# Side-chain replacements at the interface of an antibody Fv and a DUF1311 protein

The surface covered by the antibody Fv on its target, a DUF1311 domain-containing protein from Boseongicola sp., was largely helical, with a short stretch of loop and a mixture of hydrophobic and charged side chains. All structures and binding outcomes here were computed, and none was measured experimentally.

Target sequence: MRFLLILALGFLSPFPVKADALLLEDFAVFQGVSDVSKNATGRAEIVACLQGTKTPRSCIGLLVRSCEDDAVACEAREASIWEHYGYDIYLALRRSLGGPDWIDEAHRRIGAEMVARCETASNEAVTSCQLREAAGRALDLRFALVAP

Starting Fv: VH: EVKLHQSGAELVNPGASVKISCKAPGYLDPVDIIEWVKQRPGHGLEWIGEILPMLGITNYNEKFKDKATFTADTSSNTAYMQLSSLTSDDSAVYYCAKLEFQYWGQGTTVTVSS VL: DIELTQSPSSMYASLGERVTITCKASQDIKNWLNWFQQKPGKSPKTLIYHANKLLDGVPSRFSGSGSGQDYSLIISSLEFEDMGIYYCLQLHRFPLTFGGGTKLELK

Modelled complex:
């Protein structure tokens, strides 16, 4: 079950992505606004939201809605939290499958596609796109991890 | 902040068993992986294995598969390692760790008496 | 099992010196390598993850480099608090394995 879901989420692309793009796009780009202490607390709030709902996408923007900073800073901080969470989910999937090379390649490809979509989103703040994309990826990976 | 809290030091007889606890503040998520590590004086670090508590998945180092057993109580956010049939070679400090070893417990010293 | 060979096993260095510690893997570990520092009587502390990524709160004088089988931990200007034992760990394949450690002592 988990293997088929992972194939549906990412492995079917015919084009491999560069490893450099994933390294830059997974952490370096989104991590530029990270606040480590707020990231740990905010992650706990997001995960509690996810466990208390049947509509996980309603948890996107949870921290932005209570944030006292400007919108760009709030969105970037929450996006960073979703990205770190998604990375941990990817690690758990990788461990559960025995570390096959194709899962690392799929992870890199999905990250590159996220960055590309946000670079071409002309009608939206980059941080709003990053929040939506990081959260969507984390939720897709979480669904693949916990599916029976 | 994520800090792991381990149970206290143990002095035990040869042939006995000991159960070490590792409590994560907050709650356990399906992604949580608890690692277990052994350190004997002068012997560096050895990976014993890991548990994903919410999924019930365990991965053991083959060297320790007959020595260590991992369990978890998800309602109390606590992982456990039981060491069985203790010998003097099992006298060590045992650590738990989380998030690719980014967070470590304080260690639990096990001393097997002669 | 993937073997990690750290070099040197121990070394002496002066304050302000550039220090390099190496970790050689028996096969390609694809940057799945962490570096730890352990001071006497303390738990290990992670410095570097994924070969070259500095953990938040770790001083910027620490860096990691390398790829494939060959990895290095670099301290650009040694300080008193940097004394201790340094370990590498590969996370590429089970079983996870640590290097033998490098003891760093003041000259």

Numbering is sequential along each chain. Binder residues are marked VH or VL, and unmarked residues belong to the target. Each design was made from, and compared with, the best so far, called the baseline.

## 1. VH positions 30, 31 and 33

In VH, P to V at position 30, V to A at 31 and I to V at 33 were together predicted to improve binding greatly. VH V30 kept contact with V146 and added L145, while VH A31 retained D88 and I89 but left Y85. VH position 33 shifted from R95 to A92, and VL H92 lost a hydrogen bond to R94. The loop may have fitted the hydrophobic surface better, although no single replacement could be credited. All three entered the baseline.

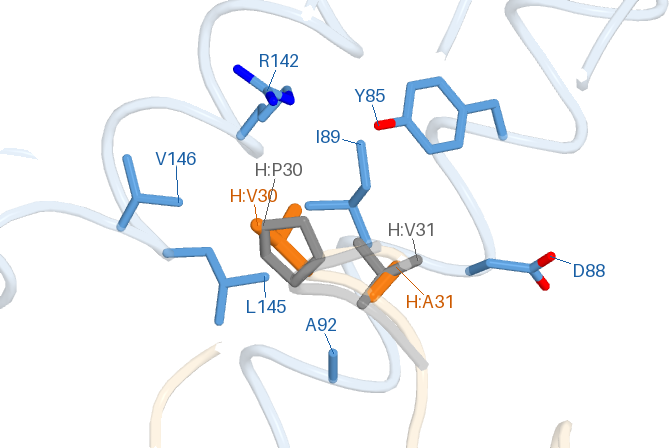
VH V to A at 31 and P to V at 30 are shown near D88, I89, L145 and V146, with old side chains gray, new ones orange and target residues blue. Only one of the repeated predictions is pictured each time, with dashes for its possible hydrogen bonds; some don't hold up in repeat predictions, and the text doesn't count them.

## 2. VH position 29 and VL positions 93 and 94

With D to N at VH position 29, R to Y at VL 93 and F to Y at VL 94, computed binding went down sharply. In the baseline, VH D29 lay against V47 and hydrogen-bonded to Y85, VL R93 engaged D101 and the G99 backbone, and VL F94 rested on R95. The new complex could not be modelled reliably, leaving the cause unresolved.

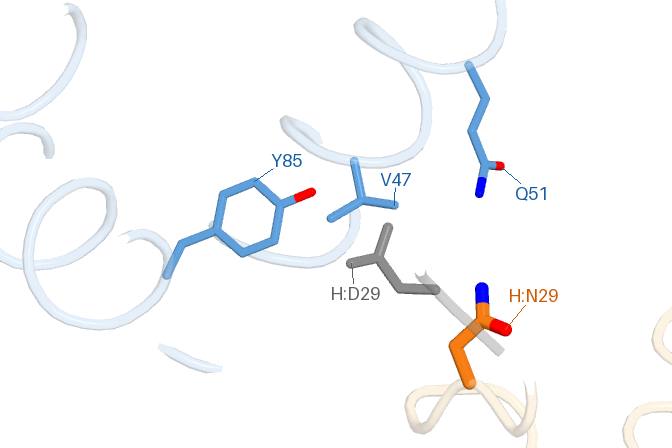
VH D to N at 29 is overlaid on the earlier pose, near V47, Q51 and Y85.

## 3. VH position 102

Q to R at VH position 102 was predicted to be advantageous. Glutamine had no stable partner, whereas the longer, positively charged arginine formed a salt bridge with D88, the likely source of the gain. A hydrogen bond also appeared between the VH L28 backbone and Q51. This design became the baseline.

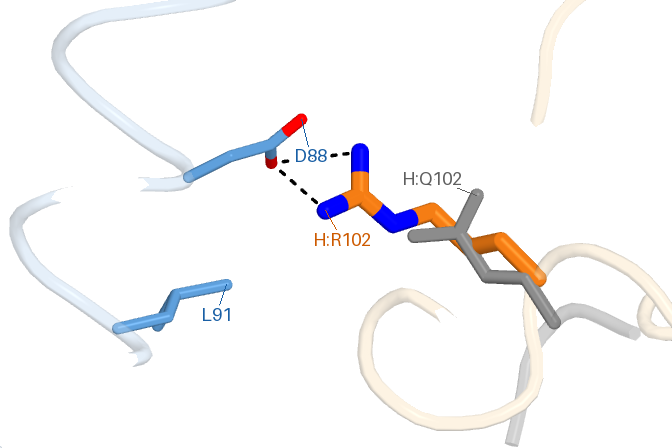
VH Q to R at 102 is shown beside D88 and L91.

## 4. VL positions 32 and 53

After W to F at VL position 32 and K to I at VL 53, predicted binding was essentially unchanged. VL F32 preserved aromatic packing against L91 and R94 and reached D104, while VL H92 regained its hydrogen bond to R94. These gains may have offset the losses, which included salt bridges from VL K53 to E25 and VL K30 to D101. Neither replacement was kept.

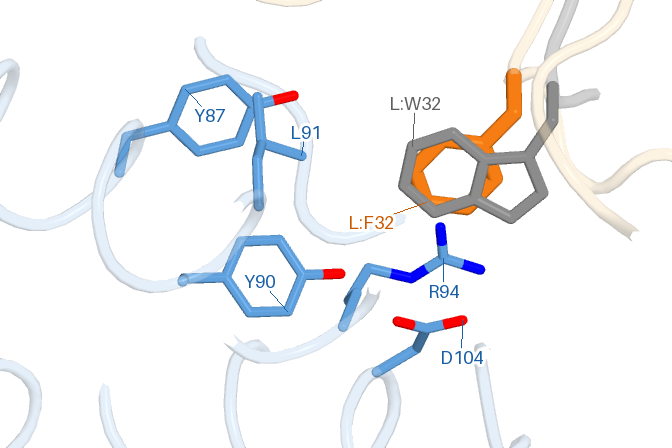
VL W to F at 32 is shown among Y90, L91, R94 and D104.

## 5. VH positions 55, 57 and 100

A design with VH replacements L to F at position 55, I to G at 57 and E to D at 100 was predicted to bind more weakly. VH F55 still met L145 and V146, and VH D100 kept both the L91 contact and the R95 salt bridge. Glycine, lacking a side chain, lost the packing of VH I57 against S96. This may have contributed, as may a lost hydrogen bond from VL D56 to S34.

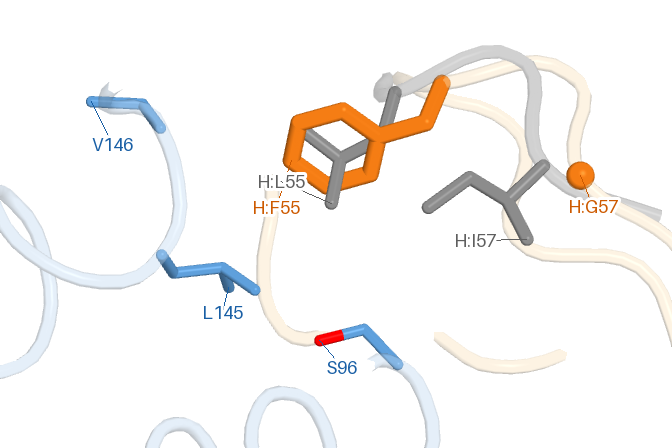
VH L to F at 55 and I to G at 57 appear with S96, L145 and V146.

## 6. VH position 57 and VL position 32

I to N at VH position 57, with W to L at VL 32, was predicted to impair binding. The S96 contact and the hydrogen bond to S34 disappeared again. VL L32 only grazed R94, where the broad tryptophan ring had covered L91 and R94. New contacts from VL H50 to Y87 and L91 apparently did not compensate.

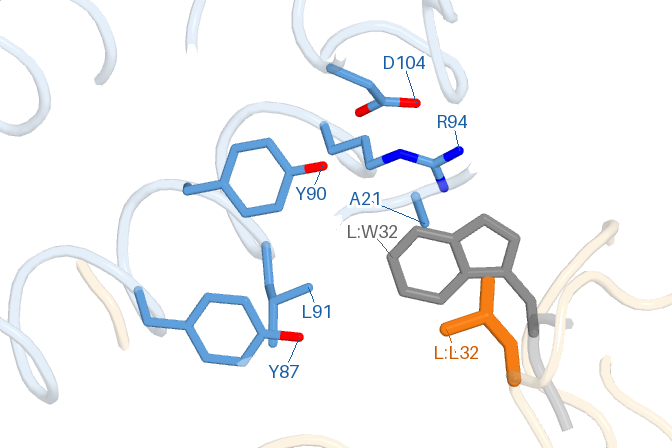
VL W to L at 32 is drawn with Y87, L91 and R94.

## 7. VH position 27 and VL position 92

With Y to E at VH position 27 and H to Y at VL 92, computed binding went up. VH position 27 remained peripheral, but VL Y92 hydrogen-bonded to D101, whereas the histidine had lacked a steady partner. VL W32 gained packing and a hydrogen bond with D104, although the hydrogen bonds to Q51 and S34 were lost. The reach of the tyrosine hydroxyl plausibly helped, but its effect was not isolated. Both replacements were carried forward.

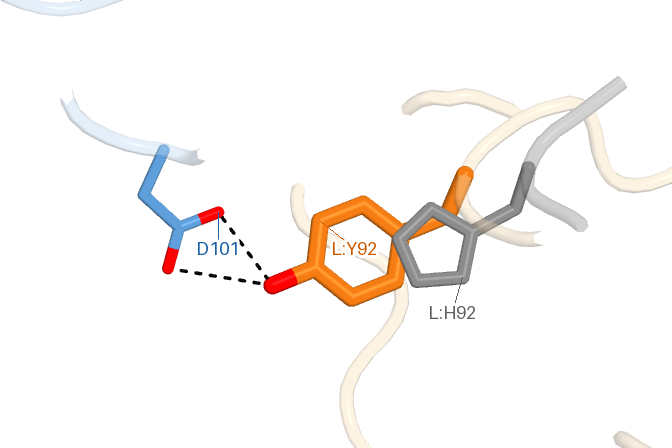
VL H to Y at 92 is shown beside D101.

## 8. VH positions 29 and 55

D to G at VH position 29 and L to E at VH 55 were together predicted to be severely damaging. VH G29 gave up V47 and Y85 and merely brushed Q51, while VH E55 placed a charge against hydrophobic L145. Packing from VH V30 to L145, and from VH A31 and VH L99 to D88, also vanished. Either replacement could have loosened this region.

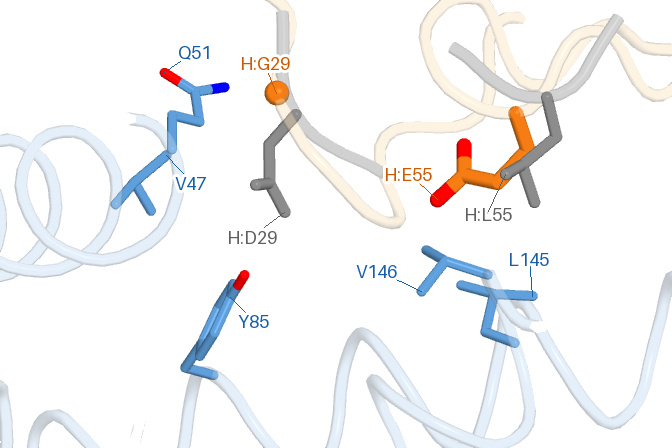
VH D to G at 29 and L to E at 55 appear with V47, Q51, Y85 and L145.

## 9. VH position 102

R to Q at VH position 102 reduced predicted binding. The salt bridge to D88 disappeared, and neutral glutamine found no lasting contact. This mirrored design 3 and supported the inference that the charge pair mattered, so arginine stayed.

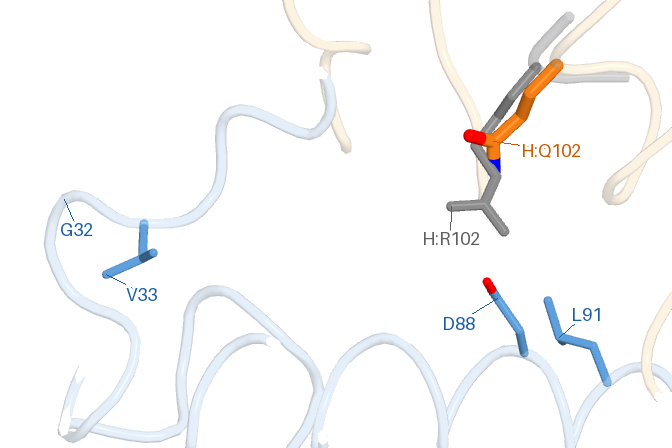
VH R to Q at 102 is shown near V33, D88 and L91.

## 10. VH positions 28, 29 and 100

The VH combination of L to P at position 28, D to L at 29 and E to L at 100 was predicted to bind far more weakly. No dependable pose emerged, so the new contacts were unknown. Leucine side chains could reproduce neither the VH D29 hydrogen bond to Y85 nor the VH E100 salt bridge to R95, and proline may have distorted its loop.

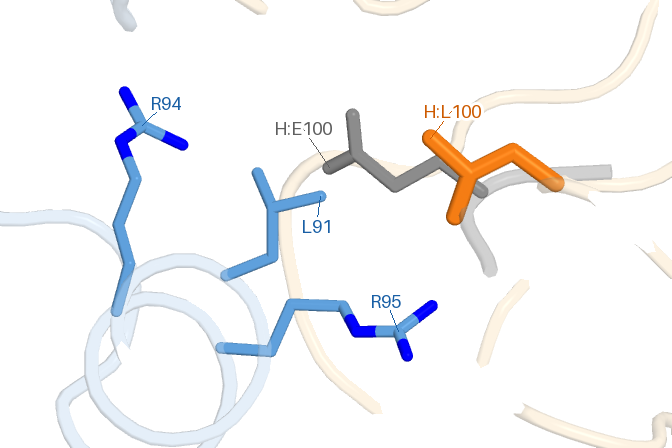
VH E to L at 100 is drawn with L91, R94 and R95.

## 11. VH position 35 and VL position 49

E to V at VH position 35 and Y to F at VL 49 were predicted to be tolerated, with no clear change in binding. The salt bridge from VH E35 to R95 was lost, perhaps cheaply because VH E50 and VH E100 also paired with that arginine. Neither residue at VL 49, a framework position, contacted the target consistently. The baseline was retained.

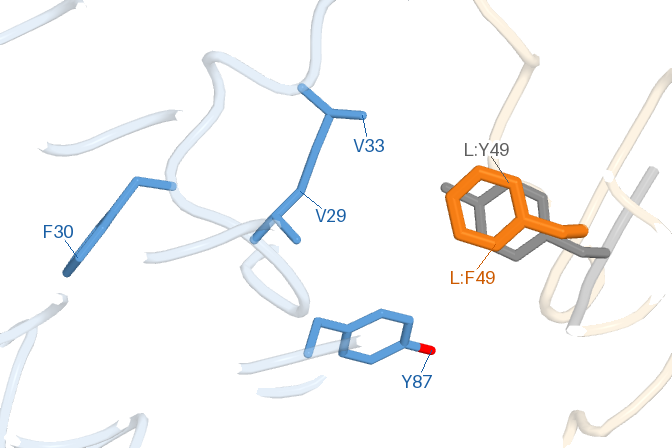
VL Y to F at 49 is shown with target V29, F30, V33 and Y87.

## 12. VL position 93

R to L at VL position 93 was predicted to impair binding severely. Arginine had formed a salt bridge with D101 and a hydrogen bond to the G99 backbone. Leucine, shorter and nonpolar, made neither, and a new backbone hydrogen bond from VL Y92 to R94 did not make up the difference. The arginine thus appeared to anchor the Fv at the target's loop.

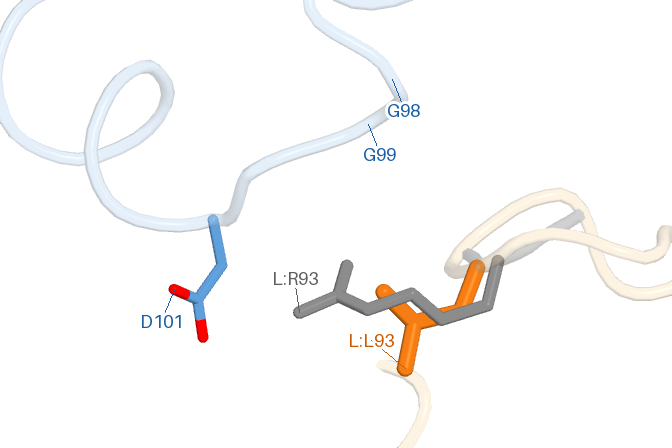
VL R to L at 93 is shown beside G98, G99 and D101.

## 13. VH position 102 and VL positions 56 and 92

Following R to T at VH position 102, D to E at VL 56 and Y to F at VL 92, computed binding went down. VH T102 lost the D88 salt bridge. VL F92, lacking the hydroxyl, lost the hydrogen bond to D101, though its backbone bonded to R94. VL position 56 exchanged packing against S34 for a salt bridge with K38, seemingly too little to offset those losses.

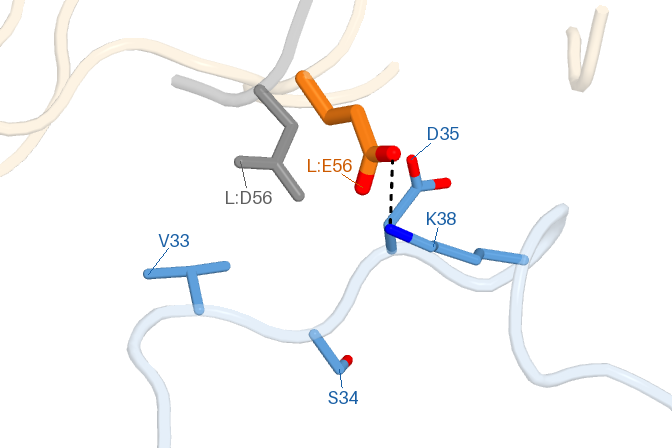
VL D to E at 56 appears near S34 and K38.

## 14. VH position 28

L to P at VH position 28, on its own, greatly reduced predicted binding. Leucine had only skimmed Q51, so its contacts did not explain the result. The Fv adopted a different pose, with VH P28 lightly touching A40 and T41. Proline's restricted backbone may have reshaped the loop, which could also have contributed in design 10.

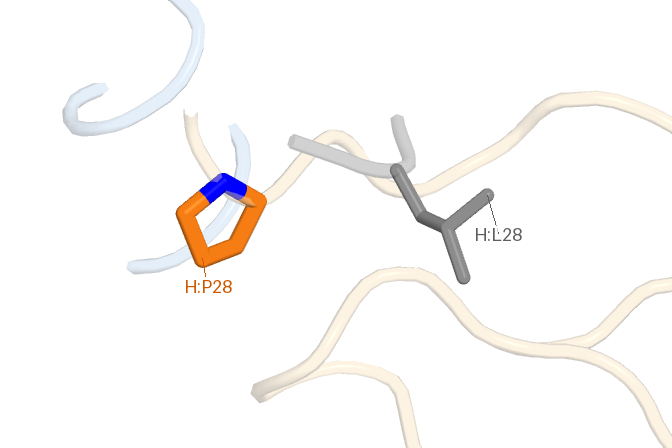
VH L to P at 28 is shown with the old binder overlaid on the new pose and no target residue near enough to draw.

## The resulting interface

Design 7 was the best overall and was predicted to bind far more tightly than the starting Fv. It carried the new residues E27, V30, A31, V33 and R102 in VH, and Y92 in VL.

Final Fv: VH: EVKLHQSGAELVNPGASVKISCKAPGELDVADVIEWVKQRPGHGLEWIGEILPMLGITNYNEKFKDKATFTADTSSNTAYMQLSSLTSDDSAVYYCAKLEFRYWGQGTTVTVSS VL: DIELTQSPSSMYASLGERVTITCKASQDIKNWLNWFQQKPGKSPKTLIYHANKLLDGVPSRFSGSGSGQDYSLIISSLEFEDMGIYYCLQLYRFPLTFGGGTKLELK

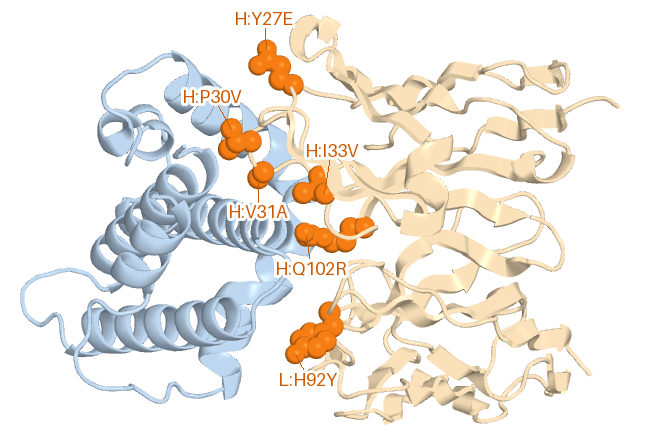
The whole final complex is shown with the target pale blue, the binder pale orange and side chains differing from the start as orange spheres.

The predictions favored arginines facing the target's aspartates, with VL R93 at D101 and the G99 backbone, and VH R102 at D88. Single replacements supported both. Evidence from combined replacements, and therefore less certain, favored compact nonpolar residues at VH 30, 31 and 33 against I89, A92, L145 and V146, hydrophobic residues at VH 55 and 57, aspartate at VH 29 beside Y85, an aromatic ring at VL 32 over L91 and R94, and tyrosine at VL 92. Acidic residues at VH 35, 50 and 100 surrounded R95, although the first appeared dispensable. The predictions argued most clearly against proline at VH 28 and the loss of either arginine, and more tentatively against replacing VH D29 or placing a negative charge against L145.